The target was a protein from Blastococcus that contains a HipA N-terminal subdomain 1, and the sequence used here may be just one domain of it. Its binding site combined an acidic stretch with exposed nonpolar and aromatic side chains, spread over helices and loops.

Target sequence: MGLFRKFSYSDGRWSTGGPTAVPFLLLDVHDSGFATVDYRMADASGGRFFLRYEPRFYFDDPDAADPVDAPAEAEGFTRWAREATGAELDPDDVLRLMASPTGAPPQDEVVELTVERMNELAGLPPLEWPTDPHAYAG

Starting 93-residue minibinder: MSKEEKIKEIMEAFSPFGSNFGPELLAFLVERIAKKKYGKSVKELSDEELEEILSEIYYAVMEEARGEELTPEEIKKIYEEKKDIMLAFLRGE

Co-folded model of the target and the binder:
Amino acid sequence: MGLFRKFSYSDGRWSTGGPTAVPFLLLDVHDSGFATVDYRMADASGGRFFLRYEPRFYFDDPDAADPVDAPAEAEGFTRWAREATGAELDPDDVLRLMASPTGAPPQDEVVELTVERMNELAGLPPLEWPTDPHAYAG
Amino acid sequence: MSKEEKIKEIMEAFSPFGSNFGPELLAFLVERIAKKKYGKSVKELSDEELEEILSEIYYAVMEEARGEELTPEEIKKIYEEKKDIMLAFLRGE
């Protein structure tokens, strides 16, 4: 019971279809509880991290996802943001945004709020979240 | 009533089938609907506007999630029992 929704960012806009160009970002919101962020740069490099929870902590299942190398992914996302939006990020701000690698309780009550902070930080346009309550009844 | 007790009451109102629609998601969605429908934050809503949004969310979620276990009358009864607590939570009281 929460939002299950995939978004992609490419060519200066969010959409619900797949990405149309590089650089791109894929955002997979799971039950409003956590999100997966996949980023890809024009040189085919990229990475993945999570917002609010890593899946292994969210599901209490160590095989739900590989552990994230948080410093490496923070640096990678910084490079992605520079390429995609021109934003100059501090990797420490990205680290604070990312899900705790030890499963510490998150700051945000729903992952949609964490996504909004990511978008502001990275120079991304705001997402248009569904306002139909049925989208959250899951 | 304490914040913890309000949270438990809200979870009970939305979780008759084991559903986990929680107070945090409720608060998030109320803010978004208030902005879209009235151009207002939750603080700026009249009591009537807030109750309208709450009832829309509650019935939409419960009708989708209820399965075979609750009748429309039972869903309404739970709403009427929990409405004031949900409103107080959304006001930050």

All structures and binding effects described here came from computation, and none was measured in a laboratory.

The binder's second helix initially laid L25, F28, L29 and I33 across a target surface that included V110, L113, W129, P133 and Y136, while its third helix also reached target P133. Each candidate was made from the working design, the best so far, and compared with it.

The first candidate, F28K, was predicted to impair binding severely. Binder F28 had rested against target E112, L113 and W129, and with lysine there no reliable bound arrangement emerged. A flexible, charged chain was probably a poor replacement for a ring on this largely nonpolar patch.

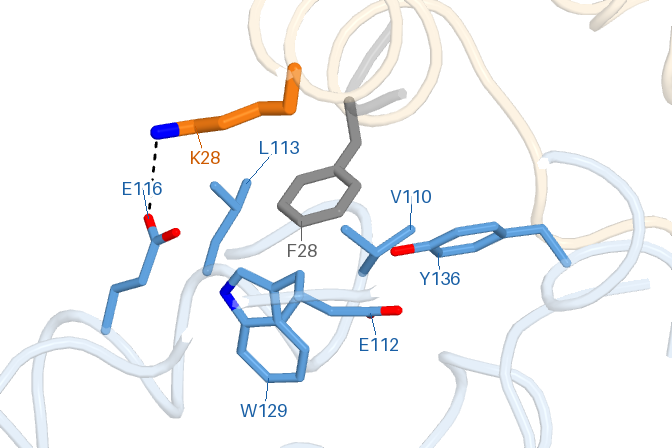
F28K near target E112, L113 and W129, with the old side chain gray, the new one orange and target residues blue. Only one of the repeated predictions is pictured each time, with dashes for its possible hydrogen bonds; the text goes by what most predictions agree on, which may be fewer bonds.

L25V was predicted to improve binding and became the working design. Valine kept leucine's contacts with target V110 and Y136, while binder E24 gained contacts with target D108 and V110. The shorter side chain may have let the helix settle more snugly.

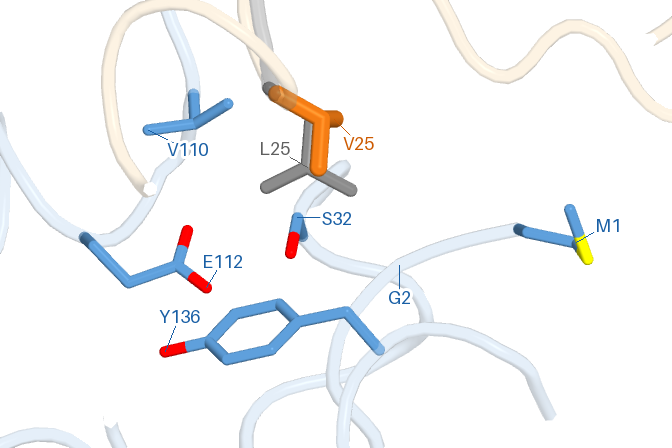
L25V near target V110 and Y136.

Together, V25E and F28K were predicted to destabilize the complex greatly. Both put charges where nonpolar side chains had met target V110 and Y136, and the binder could not be placed with confidence. Since F28K had been so damaging alone, the effect of V25E remained unknown.

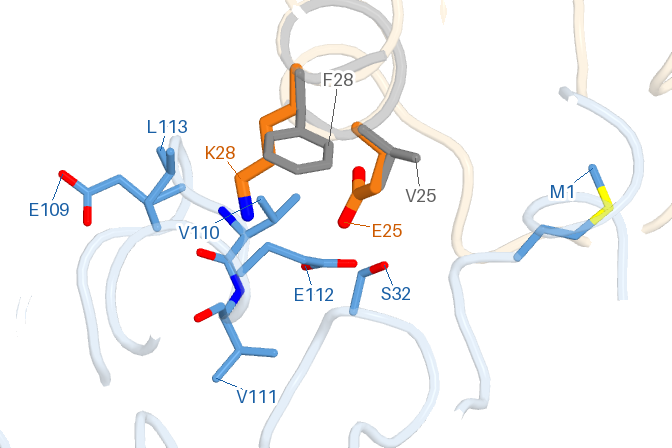
V25E and F28K, laid onto the earlier design's pose, near target V110, E112 and L113.

The substitution F28Y was predicted to impair binding. Tyrosine still touched target V110, E112 and L113 but lost phenylalanine's contacts with W129 and Y136. Its added hydroxyl may have kept the ring from seating against those aromatic residues.

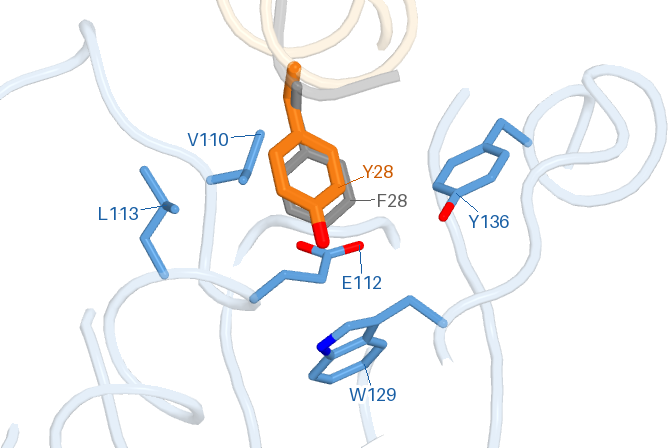
F28Y near target L113, W129 and Y136.

With R32V, the complex was predicted to become more stable, and the substitution was carried forward. Arginine's salt bridge to target E116 gave way to valine packing against target W129. Binder K36 also lost its hydrogen bond to target T131, and binder E64 its contact with target A137. Covering the tryptophan was apparently worth more, perhaps because water competes with exposed polar bonds.

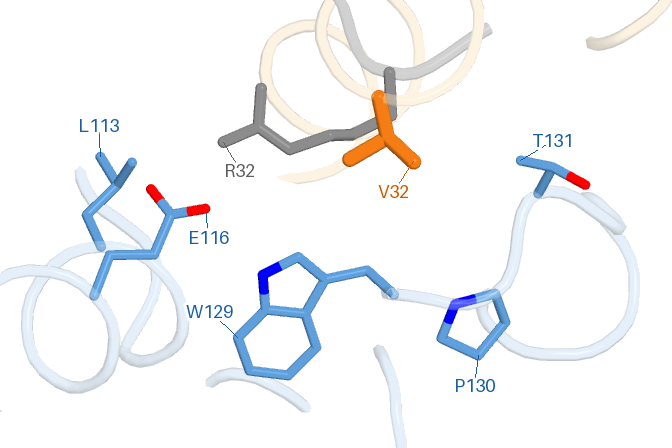
R32V near target E116 and W129.

Pairing F28K with E49Q was predicted to impair binding drastically. Binder E49 had no lasting target contact, whereas F28 had been central to the interface. The candidate had no dependable docking position, most likely because the ring was gone.

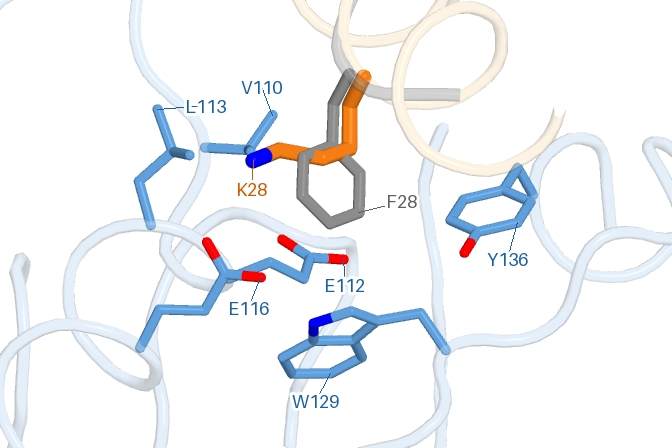
F28K, laid onto the earlier design's pose, near target L113, W129 and Y136.

K6L left predicted binding essentially unchanged and was not kept. Neither side chain at this first-helix position held a contact with the target. A salt bridge from binder K3 to target D108 disappeared at no evident cost.

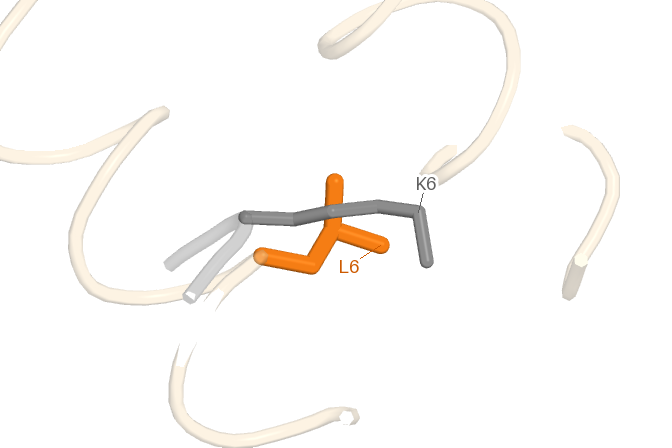
K6L, with no target residue close enough to be drawn.

Combining E24D and V32I made little difference to predicted stability, so the working design stood. The shorter aspartate kept target E109 and V110 but lost D108, and isoleucine touched target T131 instead of W129. These conservative changes seemed tolerable together, though opposing effects could have cancelled.

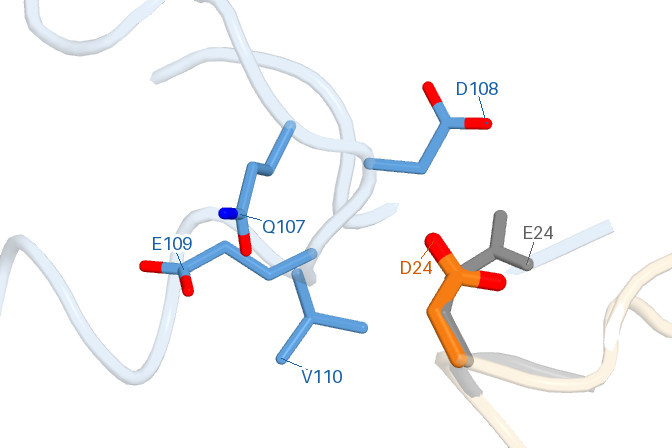
E24D near target D108, E109 and V110.

L29A was also predicted to leave binding about the same, and leucine was retained. Alanine kept the contact with target Y136 but lost T131 and P133. Binder I33 picked up target P133, and binder A60 packed against target H134, which may have compensated.

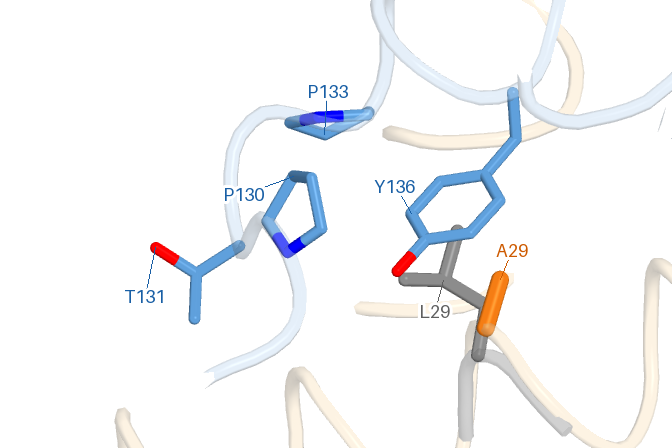
L29A near target T131, P133 and Y136.

For A60I, predicted stability hardly moved, and alanine stayed. Alanine had touched target P133 and made a backbone hydrogen bond with H134, while isoleucine packed against both. Binder I57 lost its contact with target P133, so the extra bulk appeared to redistribute packing without improving it.

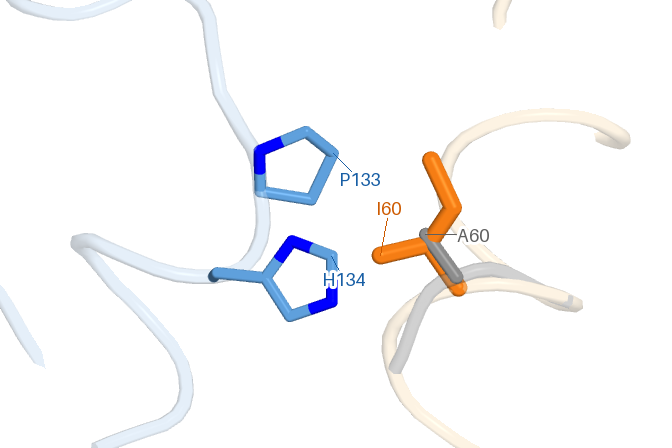
A60I near target P133 and H134.

The candidate carrying E31K and V61A was predicted to improve binding and became the working design. Glutamate at binder position 31 had made no lasting contact, but lysine lay against target L113 and formed a salt bridge with E116, a natural match for this acidic stretch. Position 61 switched from target A137 to P133, and binder F17 gained contacts with target P133 and H134. This candidate alone could not divide the credit between the two substitutions.

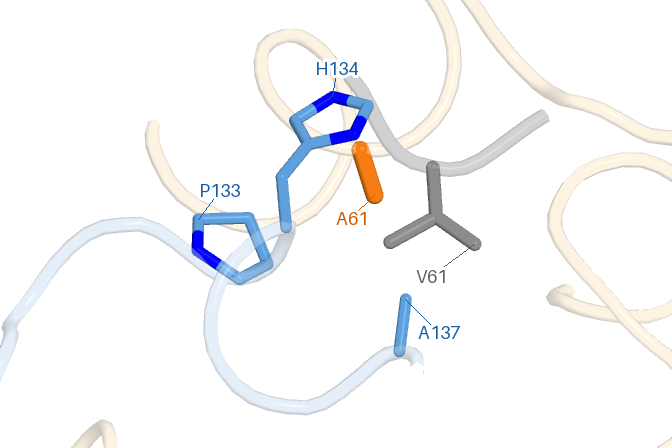
V61A near target P133, H134 and A137.

L29Q was predicted to destabilize the complex substantially. Glutamine kept only target Y136, the binder shifted, and its F17 lost target P133, H134 and A137. Because alanine had earlier given up the same direct contacts harmlessly, the likelier problem was a polar amide in a nonpolar setting.

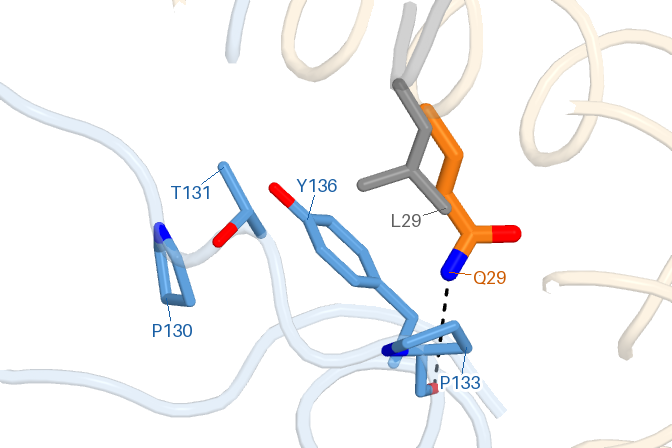
L29Q near target T131, P133 and Y136.

E24L had no appreciable effect on predicted binding and was set aside. Leucine still met target D108 and E109, though no longer V110. Removing a negative charge beside two acidic residues might have been expected to help, and the contacts did not explain why it made no difference.

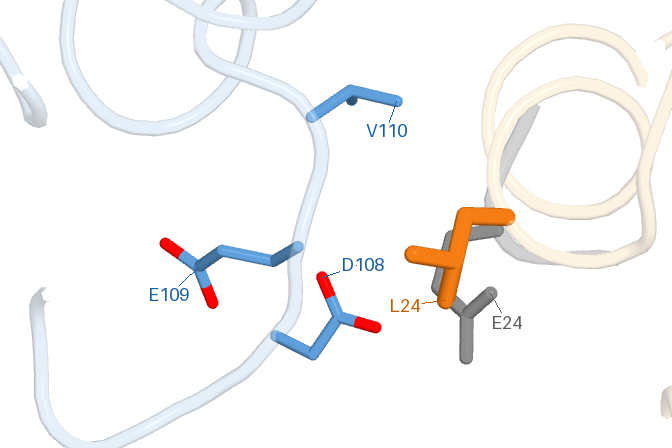
E24L near target D108, E109 and V110.

Binding was predicted to be impaired by S19V. This binder loop serine had only grazed target M1, and valine made no lasting contact. Binder F21 regained target Y136, but binder F17 lost its target contacts, suggesting that the branched side chain altered the loop that positioned it.

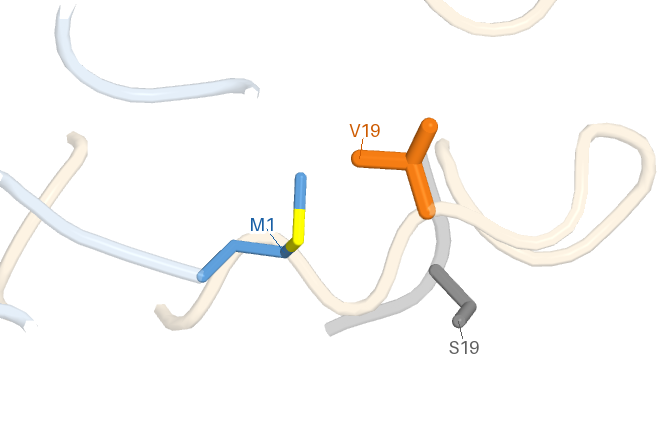
S19V near target M1.

The reversal A61V was predicted to destabilize the complex. Valine returned from target P133 to A137, and binder F17 again lost its contacts. With binder K31 still present, this isolated a benefit of alanine at position 61, plausibly the room it left for the F17 ring.

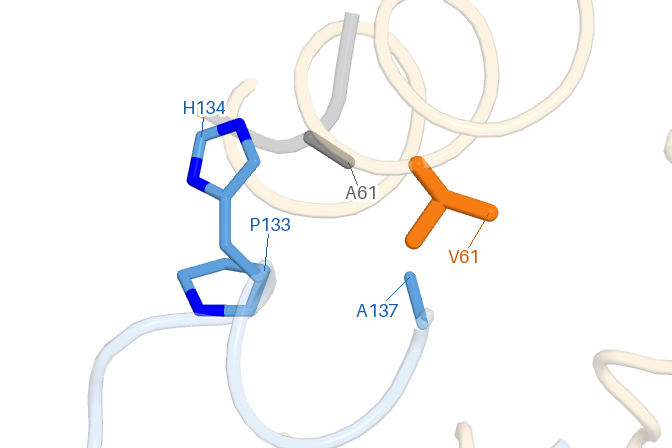
A61V near target P133, H134 and A137.

F21D with A60S was predicted to impair binding heavily. Binder F21 had only brushed target M1, and A60 had packed against target P133. With both made polar, no credible bound arrangement remained. Lost packing or a disturbed binder fold could have been responsible, and neither substitution was tested alone.

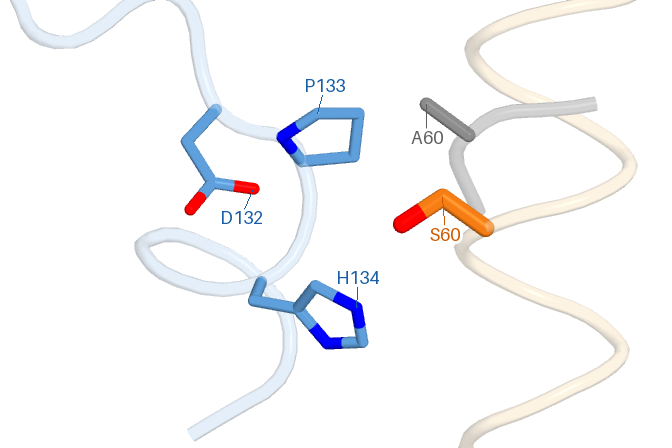
A60S near target D132, P133 and H134.

E64Q was predicted to be roughly neutral for binding and was not adopted. Glutamate and glutamine both made only glancing contact with target H134, so charge seemed unimportant at this peripheral loop position.

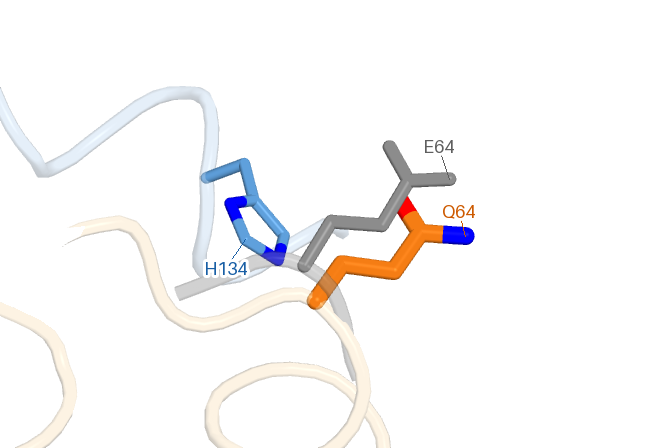
E64Q near target H134.

A large destabilization of the complex was predicted for F28K with A60D. The pair removed the ring that lay against target L113, W129 and Y136 and put a charge where alanine had met target P133. The binder could not be docked reliably, but F28K alone had done that too, leaving the role of A60D unresolved.

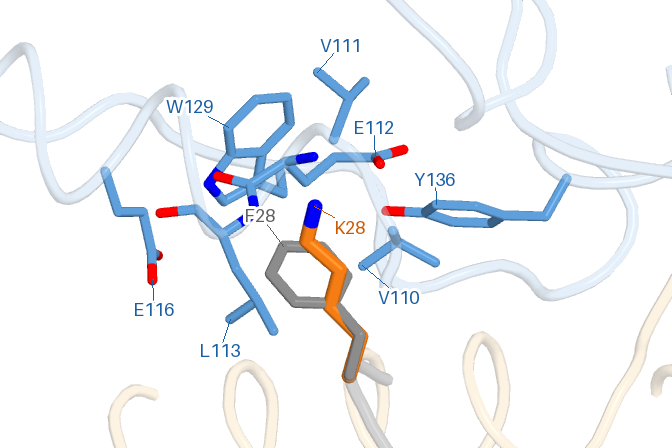
F28K, laid onto the earlier design's pose, near target L113, W129 and Y136.

A61E was predicted to impair binding sharply. Glutamate kept the contact with target P133 and added a hydrogen bond to the backbone of H134, yet binder F17 lost its packing. As with valine, a larger side chain seemed to crowd out the ring, and partly burying a charge may have added to the cost.

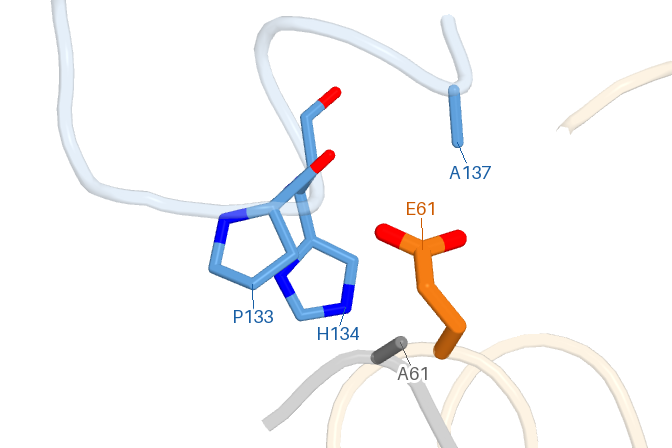
A61E near target P133, H134 and A137.

The best design overall carried L25V, E31K, R32V and V61A. It was predicted to bind far better than the starting design, with a confidently modelled interface.

Final sequence: MSKEEKIKEIMEAFSPFGSNFGPEVLAFLVKVIAKKKYGKSVKELSDEELEEILSEIYYAAMEEARGEELTPEEIKKIYEEKKDIMLAFLRGE

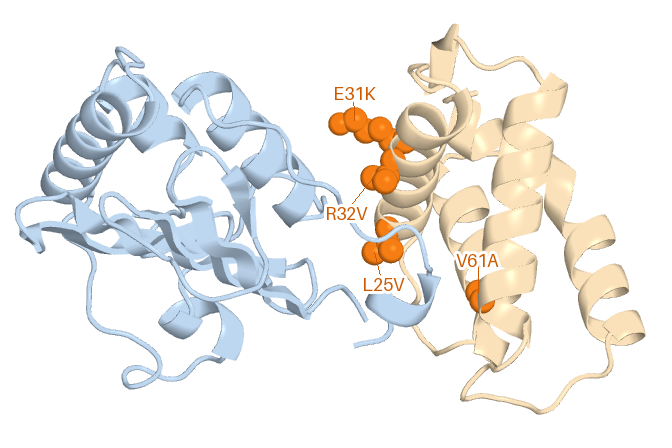
The final complex, with the target pale blue, the binder pale orange and side chains that differ from the start shown as orange spheres.

The predictions favored a largely nonpolar binder face built around F28, whose ring spanned target V110, E112, L113, W129 and Y136. Lysine was strongly disfavored there, and even tyrosine fell short. Beside it, compact valines suited binder position 25, against target Y136, and position 32, against target W129. Position 29 accepted leucine or alanine but not polar glutamine. Lysine at position 31 complemented target E116, although its separate contribution was never established.

At target P133, H134 and A137, the predictions favored packing by binder F17, supported by a small alanine at position 61 and by serine rather than valine at position 19. Position 60 accepted alanine or isoleucine, while positions 6, 24 and 64 tolerated the changes tried. The main things to avoid were polar or charged side chains in the nonpolar center and bulk that displaced F17, even when it brought a new hydrogen bond.